Side-chain swaps in a minibinder against an Smr domain-containing protein

The target is an Smr domain-containing protein from Alphaproteobacteria, or possibly one domain of it.

Target sequence: MDVSQVFDLNGKGAVEALALVEAALQEQRRDEEVKLWFKFDPPQPGGGETLFQPVGRRLRDAIKHGHAVRAMPAQGGGWIVRLAAKVR

Starting minibinder: QKIKFTKKNKELVEDFLEGLAENGIIDEKLEKELKKVIKKDGKDDNKDKFVKVLKKHKPKNLEEILEAIEMMGDDKEIKKILLKFMKEVMQ

Folding the sequences together gives this model.
Amino acid sequence: MDVSQVFDLNGKGAVEALALVEAALQEQRRDEEVKLWFKFDPPQPGGGETLFQPVGRRLRDAIKHGHAVRAMPAQGGGWIVRLAAKVR
Amino acid sequence: QKIKFTKKNKELVEDFLEGLAENGIIDEKLEKELKKVIKKDGKDDNKDKFVKVLKKHKPKNLEEILEAIEMMGDDKEIKKILLKFMKEVMQ
């Protein structure tokens, strides 16, 4: 797995987790596509809030606006996303 | 229905299903059944089995599965195939 960086989102609420996702998506200097892992465990059955849907929605928007190429549910939990290259 | 999964696409779909299961979007039983259908690709009735397995299990997270499919990659052929299956399941 050629993951450039792992962002462990466990222990964070949705607001804080999305802020970290946003910061990672807005990083300015990417000469090539990079692969990021937004890692979090699934909630226990009947447990509290999950990050899967809110993080997924943000990544879908990133793909829609051309900032990300694709995303997949991660085999180790969370999302793996491939960011588009940023030349600047 | 004569849809051919390449070796690469089979791996992609298998990894995708494992990720959904790890994130609790589908259960382990559904994951294993769908993987069996993908492995037996190339037989005339295997493609209908994907839809049958999903309809049988009636997963509650169809919207999340659909969203994940829409994001899953630039292999547009497999994405179109899976979206077609999901559309039939959701009828």

All structures and outcomes here are computed predictions, and none rests on a measured affinity.

The first mutant carries N23Y. In helix 1 of the binder, N23 lies against target F52 and G77 and hydrogen-bonds to the target backbone at A74 and G78. The swap is predicted to destabilize the complex severely, so the starting design remains the incumbent, the best design so far. The mutant cannot be placed reliably on the target. Tyrosine is probably too large for a site where a short amide reaches the backbone.

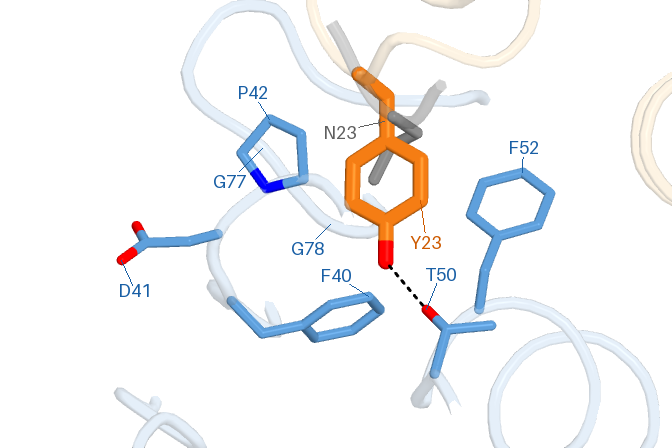
N23Y, with the old side chain in gray, the new one in orange and target residues, including F52, G77 and G78, in blue. Throughout, dashed lines are the polar contacts of just the one model drawn; the text goes by what most predictions agree on, which may be fewer bonds.

In E22S/N46S/D75E, only E22 of helix 1 starts with steady contacts, to target Q75 and G76; binder N46 is in helix 3 and D75 in a loop. This mutant is predicted to stabilize the complex and becomes the incumbent. Binder S22 keeps the contact with target Q75, E75 grazes target R70, and the unchanged D74 now meets target V69. A smaller residue at 22 or a better seated loop could be responsible, but no swap is isolated.

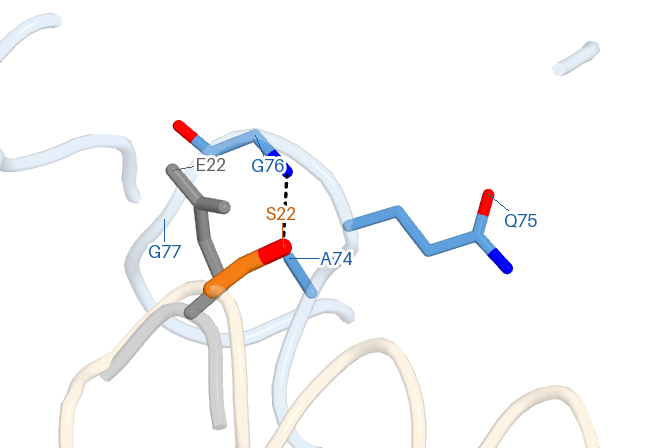
E22S beside target A74, Q75, G76 and G77.

L12M/E64L alters binder L12 in helix 1, which touches target M72, and E64 in helix 4, which contacts target F52 and Q53 and hydrogen-bonds to the latter. Predicted stability is essentially unchanged, and neither swap is kept. Binder L64 retains both neighbors without the hydrogen bond, M12 only brushes target M72, and D74 no longer rests on target V69. Extra hydrophobic character at 64 seems to offer little here.

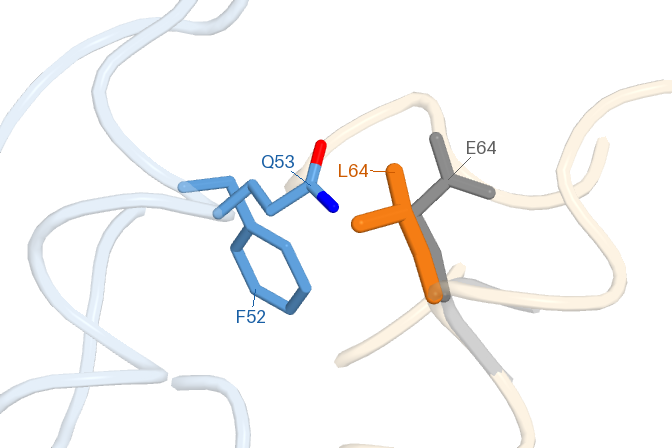
E64L with target F52 and Q53.

L54I changes a binder residue in helix 3 that has no lasting contact with the target. The complex is predicted to be about as stable as before, and the incumbent stands. Isoleucine makes no steady contact either, consistent with a conservative swap away from the interface.

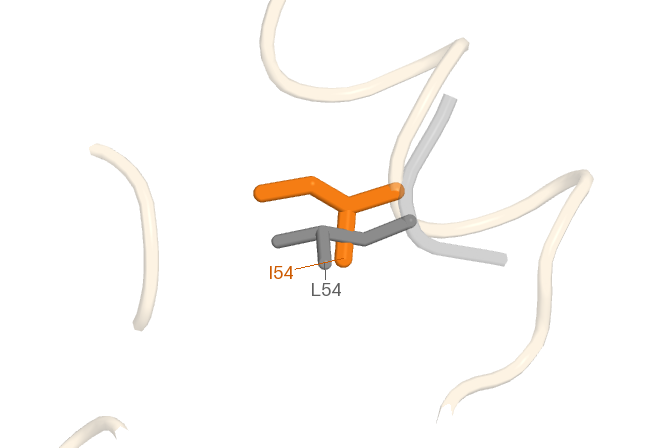
L54I, with no target residue near enough to draw.

M71N replaces a helix 4 methionine that lies among target G56, L59, R60, I63, A71 and W79 and shares a backbone hydrogen bond with A71. The swap is predicted to stabilize the complex and is carried forward. Asparagine loses target L59, but keeps the backbone pairing and most of the packing while adding a hydrogen bond to the backbone of target G56. Nearby, binder E63 and E67 form salt bridges with target R57, and E67 takes over from E64 in bonding to target Q53. The shorter amide probably satisfies a backbone polar group and lets the helix settle more favorably.

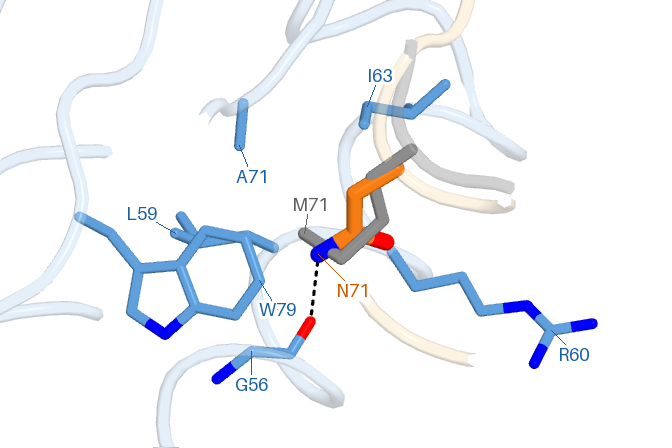
M71N among target G56, L59, R60, I63, A71 and W79.

E70Q removes the charge from a helix 4 residue that leans on target R60. The predicted effect is neutral, so the binder keeps E70. Glutamine makes the same contact, suggesting that the charge contributes little in this incumbent.

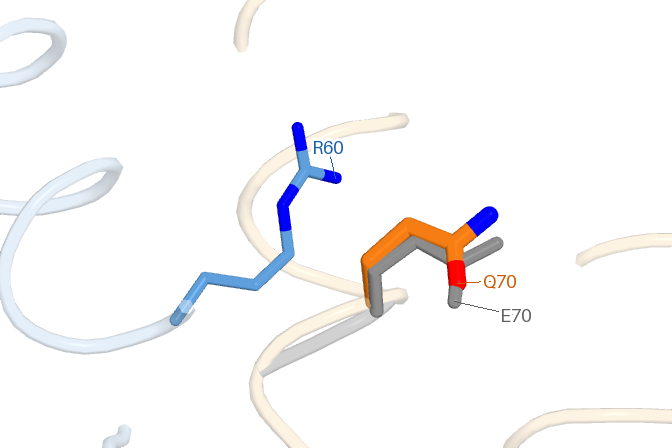
E70Q next to target R60.

G19L/D74W changes binder G19 in helix 1, which lightly contacts target P73, A74 and Q75, and the loop residue D74, which rests on target V69, pairs with its backbone and forms a salt bridge with target R70. Strong destabilization is predicted, and the mutant is discarded. The binder adopts a different pose, with L19 against target P73 and W79 and with W74 making no steady contact. Crowding at 19 and loss of the loop's polar anchor are both plausible causes.

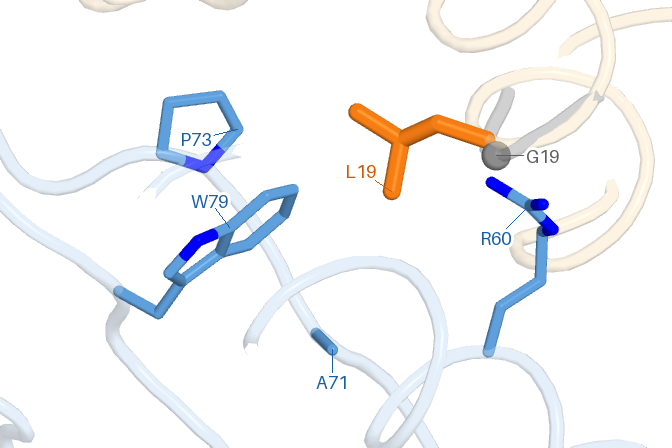
G19L near target R60, A71, P73 and W79, with the old binder laid onto the new pose.

I25V shortens a binder loop residue that touches target F52. It is predicted neither to stabilize nor to destabilize the complex appreciably, and I25 stays. Valine still reaches F52, although binder A68 loses contact with target P73. The smaller branched side chain appears sufficient to cover the aromatic ring.

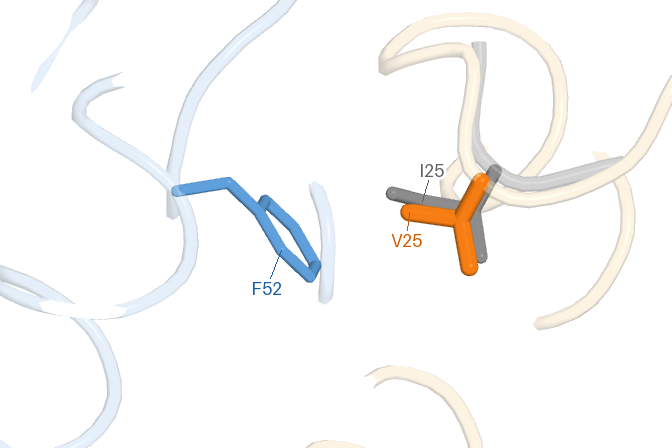
I25V against target F52.

G19D puts a carboxylate where the binder's glycine skims target P73, A74 and Q75. This swap is predicted to destabilize the complex and is not retained. In a shifted pose, D19 contacts target M72 and forms salt bridges with target R70 and R82, and binder D15 also pairs with R70. However, binder D15 and E18 lose their hydrogen bonds to target Q75, and F16 leaves target P73. The new charge pairs apparently do not repay the displacement of helix 1.

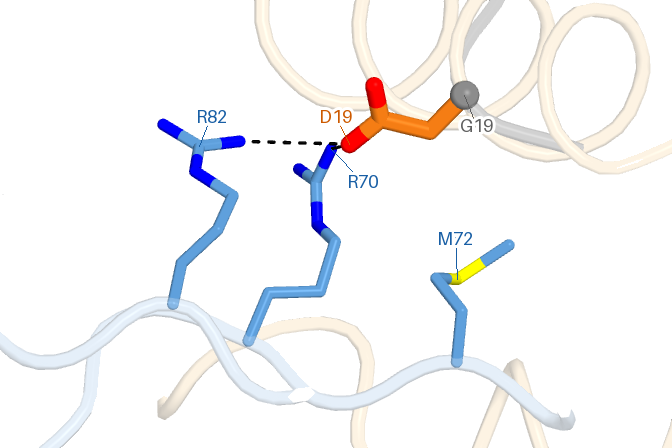
G19D with target R70, M72 and R82, the old binder superposed on the new pose.

E64A/K87D trims binder E64, which lies against target F52 and Q53, and reverses the charge of K87 in helix 5, which has no steady target contact. Together the swaps are predicted to stabilize the complex, and both enter the incumbent. Binder A64 touches only target Q53, and D87 stays out of the interface. Binder E70 gains a salt bridge with target R60, while A68 loses target P73. A small residue at 64 may help helix 4 align its charges, though an indirect effect of K87D cannot be excluded.

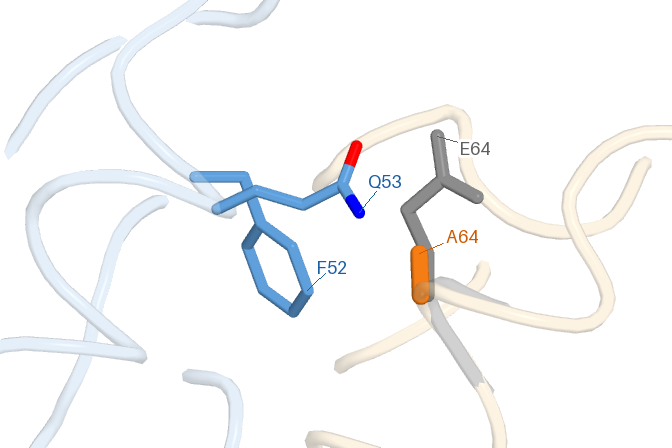
E64A beside target F52 and Q53.

In K49E/E63Q/F85V, binder E63 of helix 4 starts in a salt bridge with target R57, whereas K49 in helix 3 and F85 in helix 5 lack steady target contacts. Predicted stability hardly moves, and the incumbent is retained. Binder Q63 gives up the bridge and only grazes target Q53, while L12 gains contact with target M72. That bridge may be dispensable, unless the other changes offset its loss.

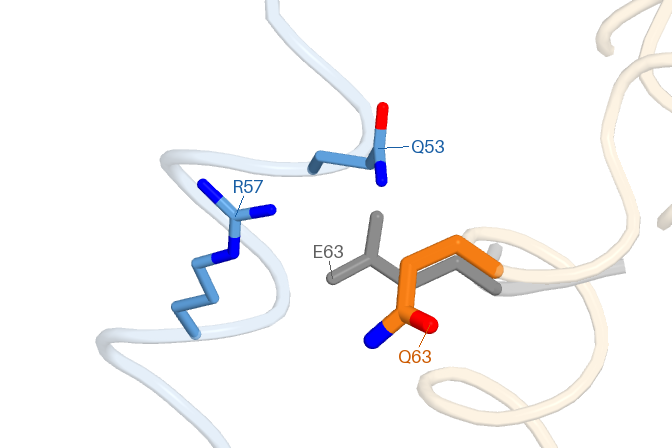
E63Q with target Q53 and R57.

E18V/L20Y alters two helix 1 residues: E18 hydrogen-bonds to target Q75, and L20 sits against target F52 and P73. The pair is predicted to destabilize the complex greatly and is dropped. Binder V18 touches Q75 without bonding to it, Y20 keeps only P73, and binder M72 separates from target M72. The lost hydrogen bond, a poorly fitting ring or both may account for the result.

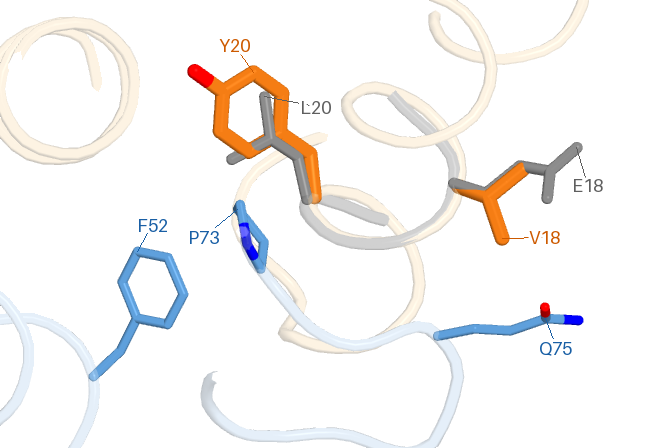
L20Y and E18V near target F52, P73 and Q75.

G19Y introduces an aromatic ring at the binder glycine that passes close to target P73, A74 and Q75. The prediction is a large destabilization, leaving the incumbent in place. No dependable binding arrangement emerges. Taken with the leucine and aspartate mutants, this suggests that helix 1 approaches the target too closely here to accommodate such side chains.

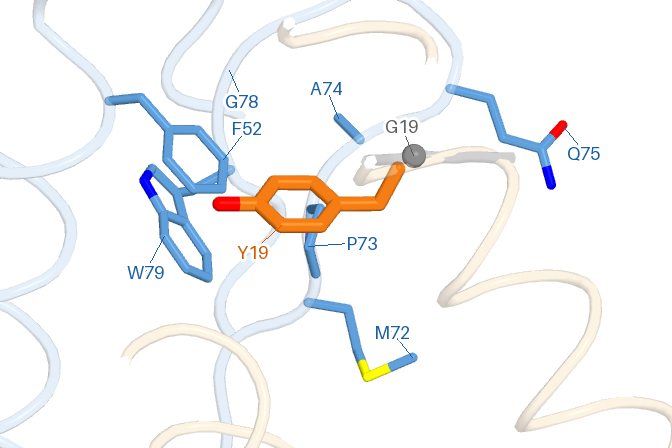
G19Y laid onto the earlier design's pose, with target residues including P73, A74, Q75 and W79.

A64E/N71G restores glutamate at binder position 64, next to target Q53, and removes the amide that bonds to the backbone of target G56 and contacts target R60, I63, A71 and W79. The mutant is predicted to destabilize the complex and is set aside. Binder E64 still touches Q53, but G71 keeps only the backbone bond to target A71. Binder E63 and E67 lose their salt bridges to target R57, with E67 turning to target R60. An emptied site at 71 is a likely cause, although the reversion at 64 may contribute.

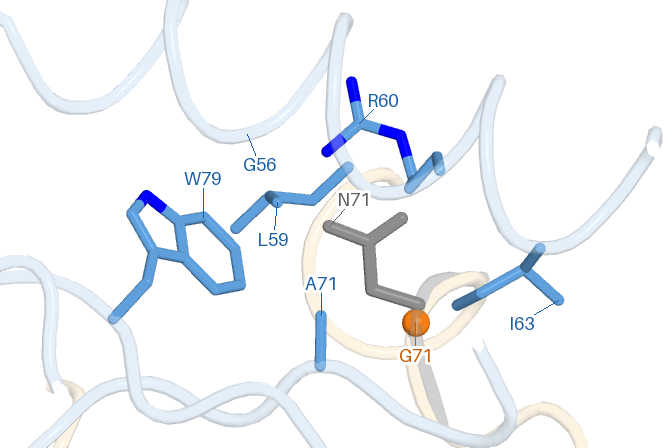
N71G among target G56, L59, R60, I63, A71 and W79.

E18D/I25L/N71S changes the binder's hydrogen-bond partner for target Q75, its loop contact with target F52 and its amide bonded to target G56. Here the swaps are predicted to destabilize the complex, and none is adopted. Binder D18 touches Q75 without a hydrogen bond, and L25 still meets F52. Binder S71 retains target A71 and W79 but not G56, R60 or I63, and E70 no longer lies against target R60. The shorter polar side chains probably fall short of their partners, but their effects cannot be separated.

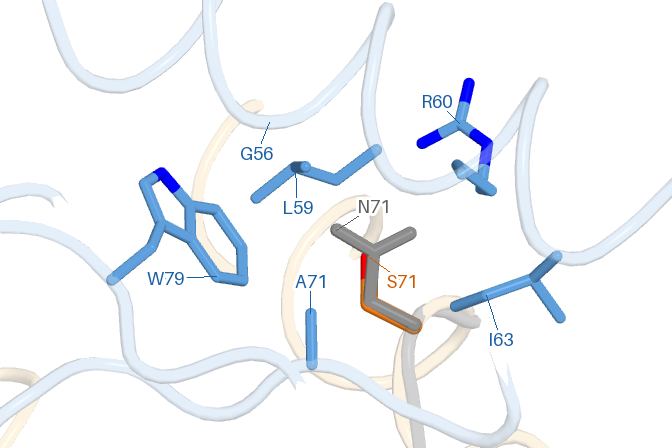
N71S with target G56, L59, R60, I63, A71 and W79.

D15E/S22T enlarges two helix 1 residues. Binder D15 has glancing contact with target P73 and Q75, and S22 touches Q75 and hydrogen-bonds to its backbone. Severe destabilization is predicted, and the incumbent holds. Binder T22 keeps those interactions and E15 brushes Q75, yet the pose shifts. Target P73 loses binder L20 and meets N23 and I25 instead, while binder N23 leaves target G77 and E63 loses its bridge to target R57. Added bulk may push the helix out of register, though the local contacts do not explain so large an effect.

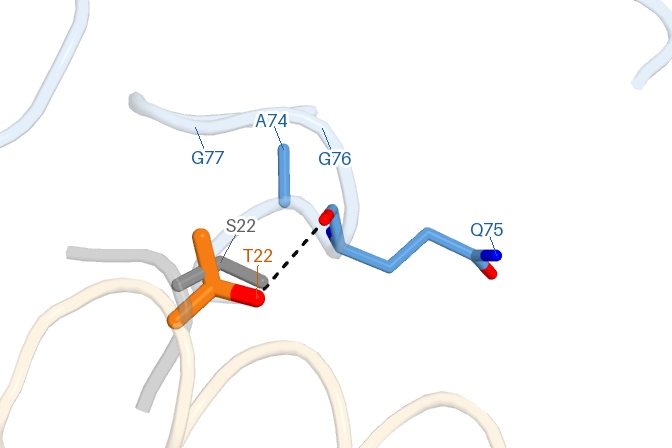
S22T beside target A74, Q75, G76 and G77.

G19Y/I25W/D74Y places aromatic residues at binder G19, near target P73 to Q75, at I25, against target F52, and at D74, which engages target V69 and R70. This combination is predicted to destabilize the complex sharply and is rejected. The model yields no trustworthy pose. G19Y alone has a similar effect, so little can be inferred about the other swaps.

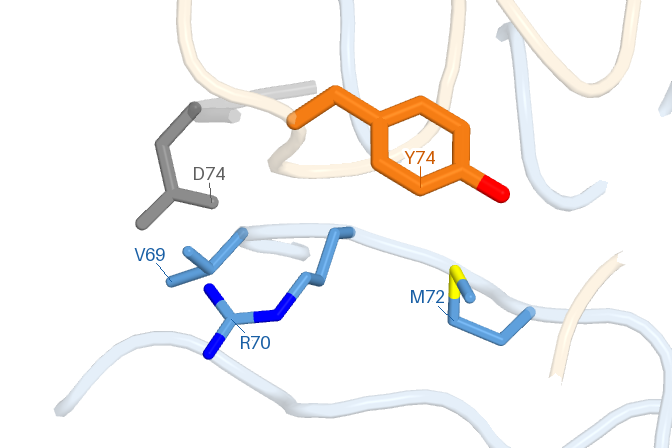
D74Y laid onto the earlier design's pose, with target V69, R70 and M72.

The best design overall carries E22S/N46S/E64A/M71N/D75E/K87D. Its interface is confidently modelled, and its complex is predicted to be far more stable than that of the starting design.

Final sequence: QKIKFTKKNKELVEDFLEGLASNGIIDEKLEKELKKVIKKDGKDDSKDKFVKVLKKHKPKNLEAILEAIENMGDEKEIKKILLKFMDEVMQ

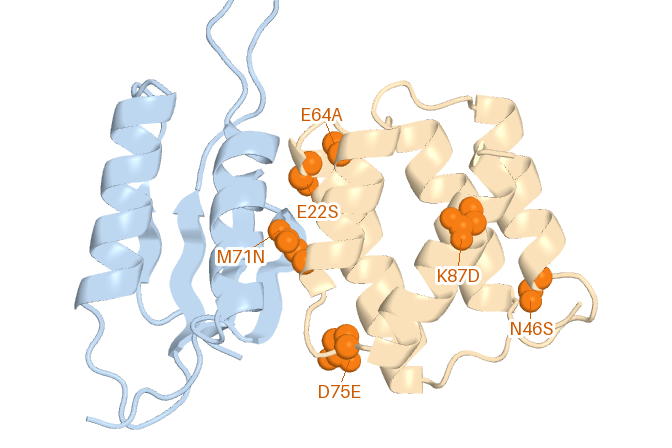
The whole final complex, with the target in pale blue, the binder in pale orange and side chains that differ from the start as orange spheres.

The predictions favor a binder that fits closely against the target's backbone using compact side chains. In helix 1, that means glycine at 19, serine at 22 and asparagine at 23 along target P73 to G78, with glutamate at 18 long enough to bond to target Q75. Binder F16, L20, I25, A68 and M72 supply hydrophobic cover for target F52, M72 and P73, and valine is tolerated at 25.

In helix 4, the clearest predicted preference is asparagine at 71, which combines packing with a hydrogen bond to the target backbone. Alanine at 64 is part of a favored pair of swaps. Acidic binder residues at 63, 67, 70, 74 and 75 complement target R57, R60 and R70, although not every bridge appears necessary, and the backbones of binder 71 and 74 pair with target A71 and V69. The predictions disfavor the larger residues tried at 19, even when new salt bridges form, and tyrosine at 23. Less certainly, because those swaps come in combinations, they argue against shortening 18 or 71, enlarging 15 or 22, and placing aromatic rings at 20 or 74.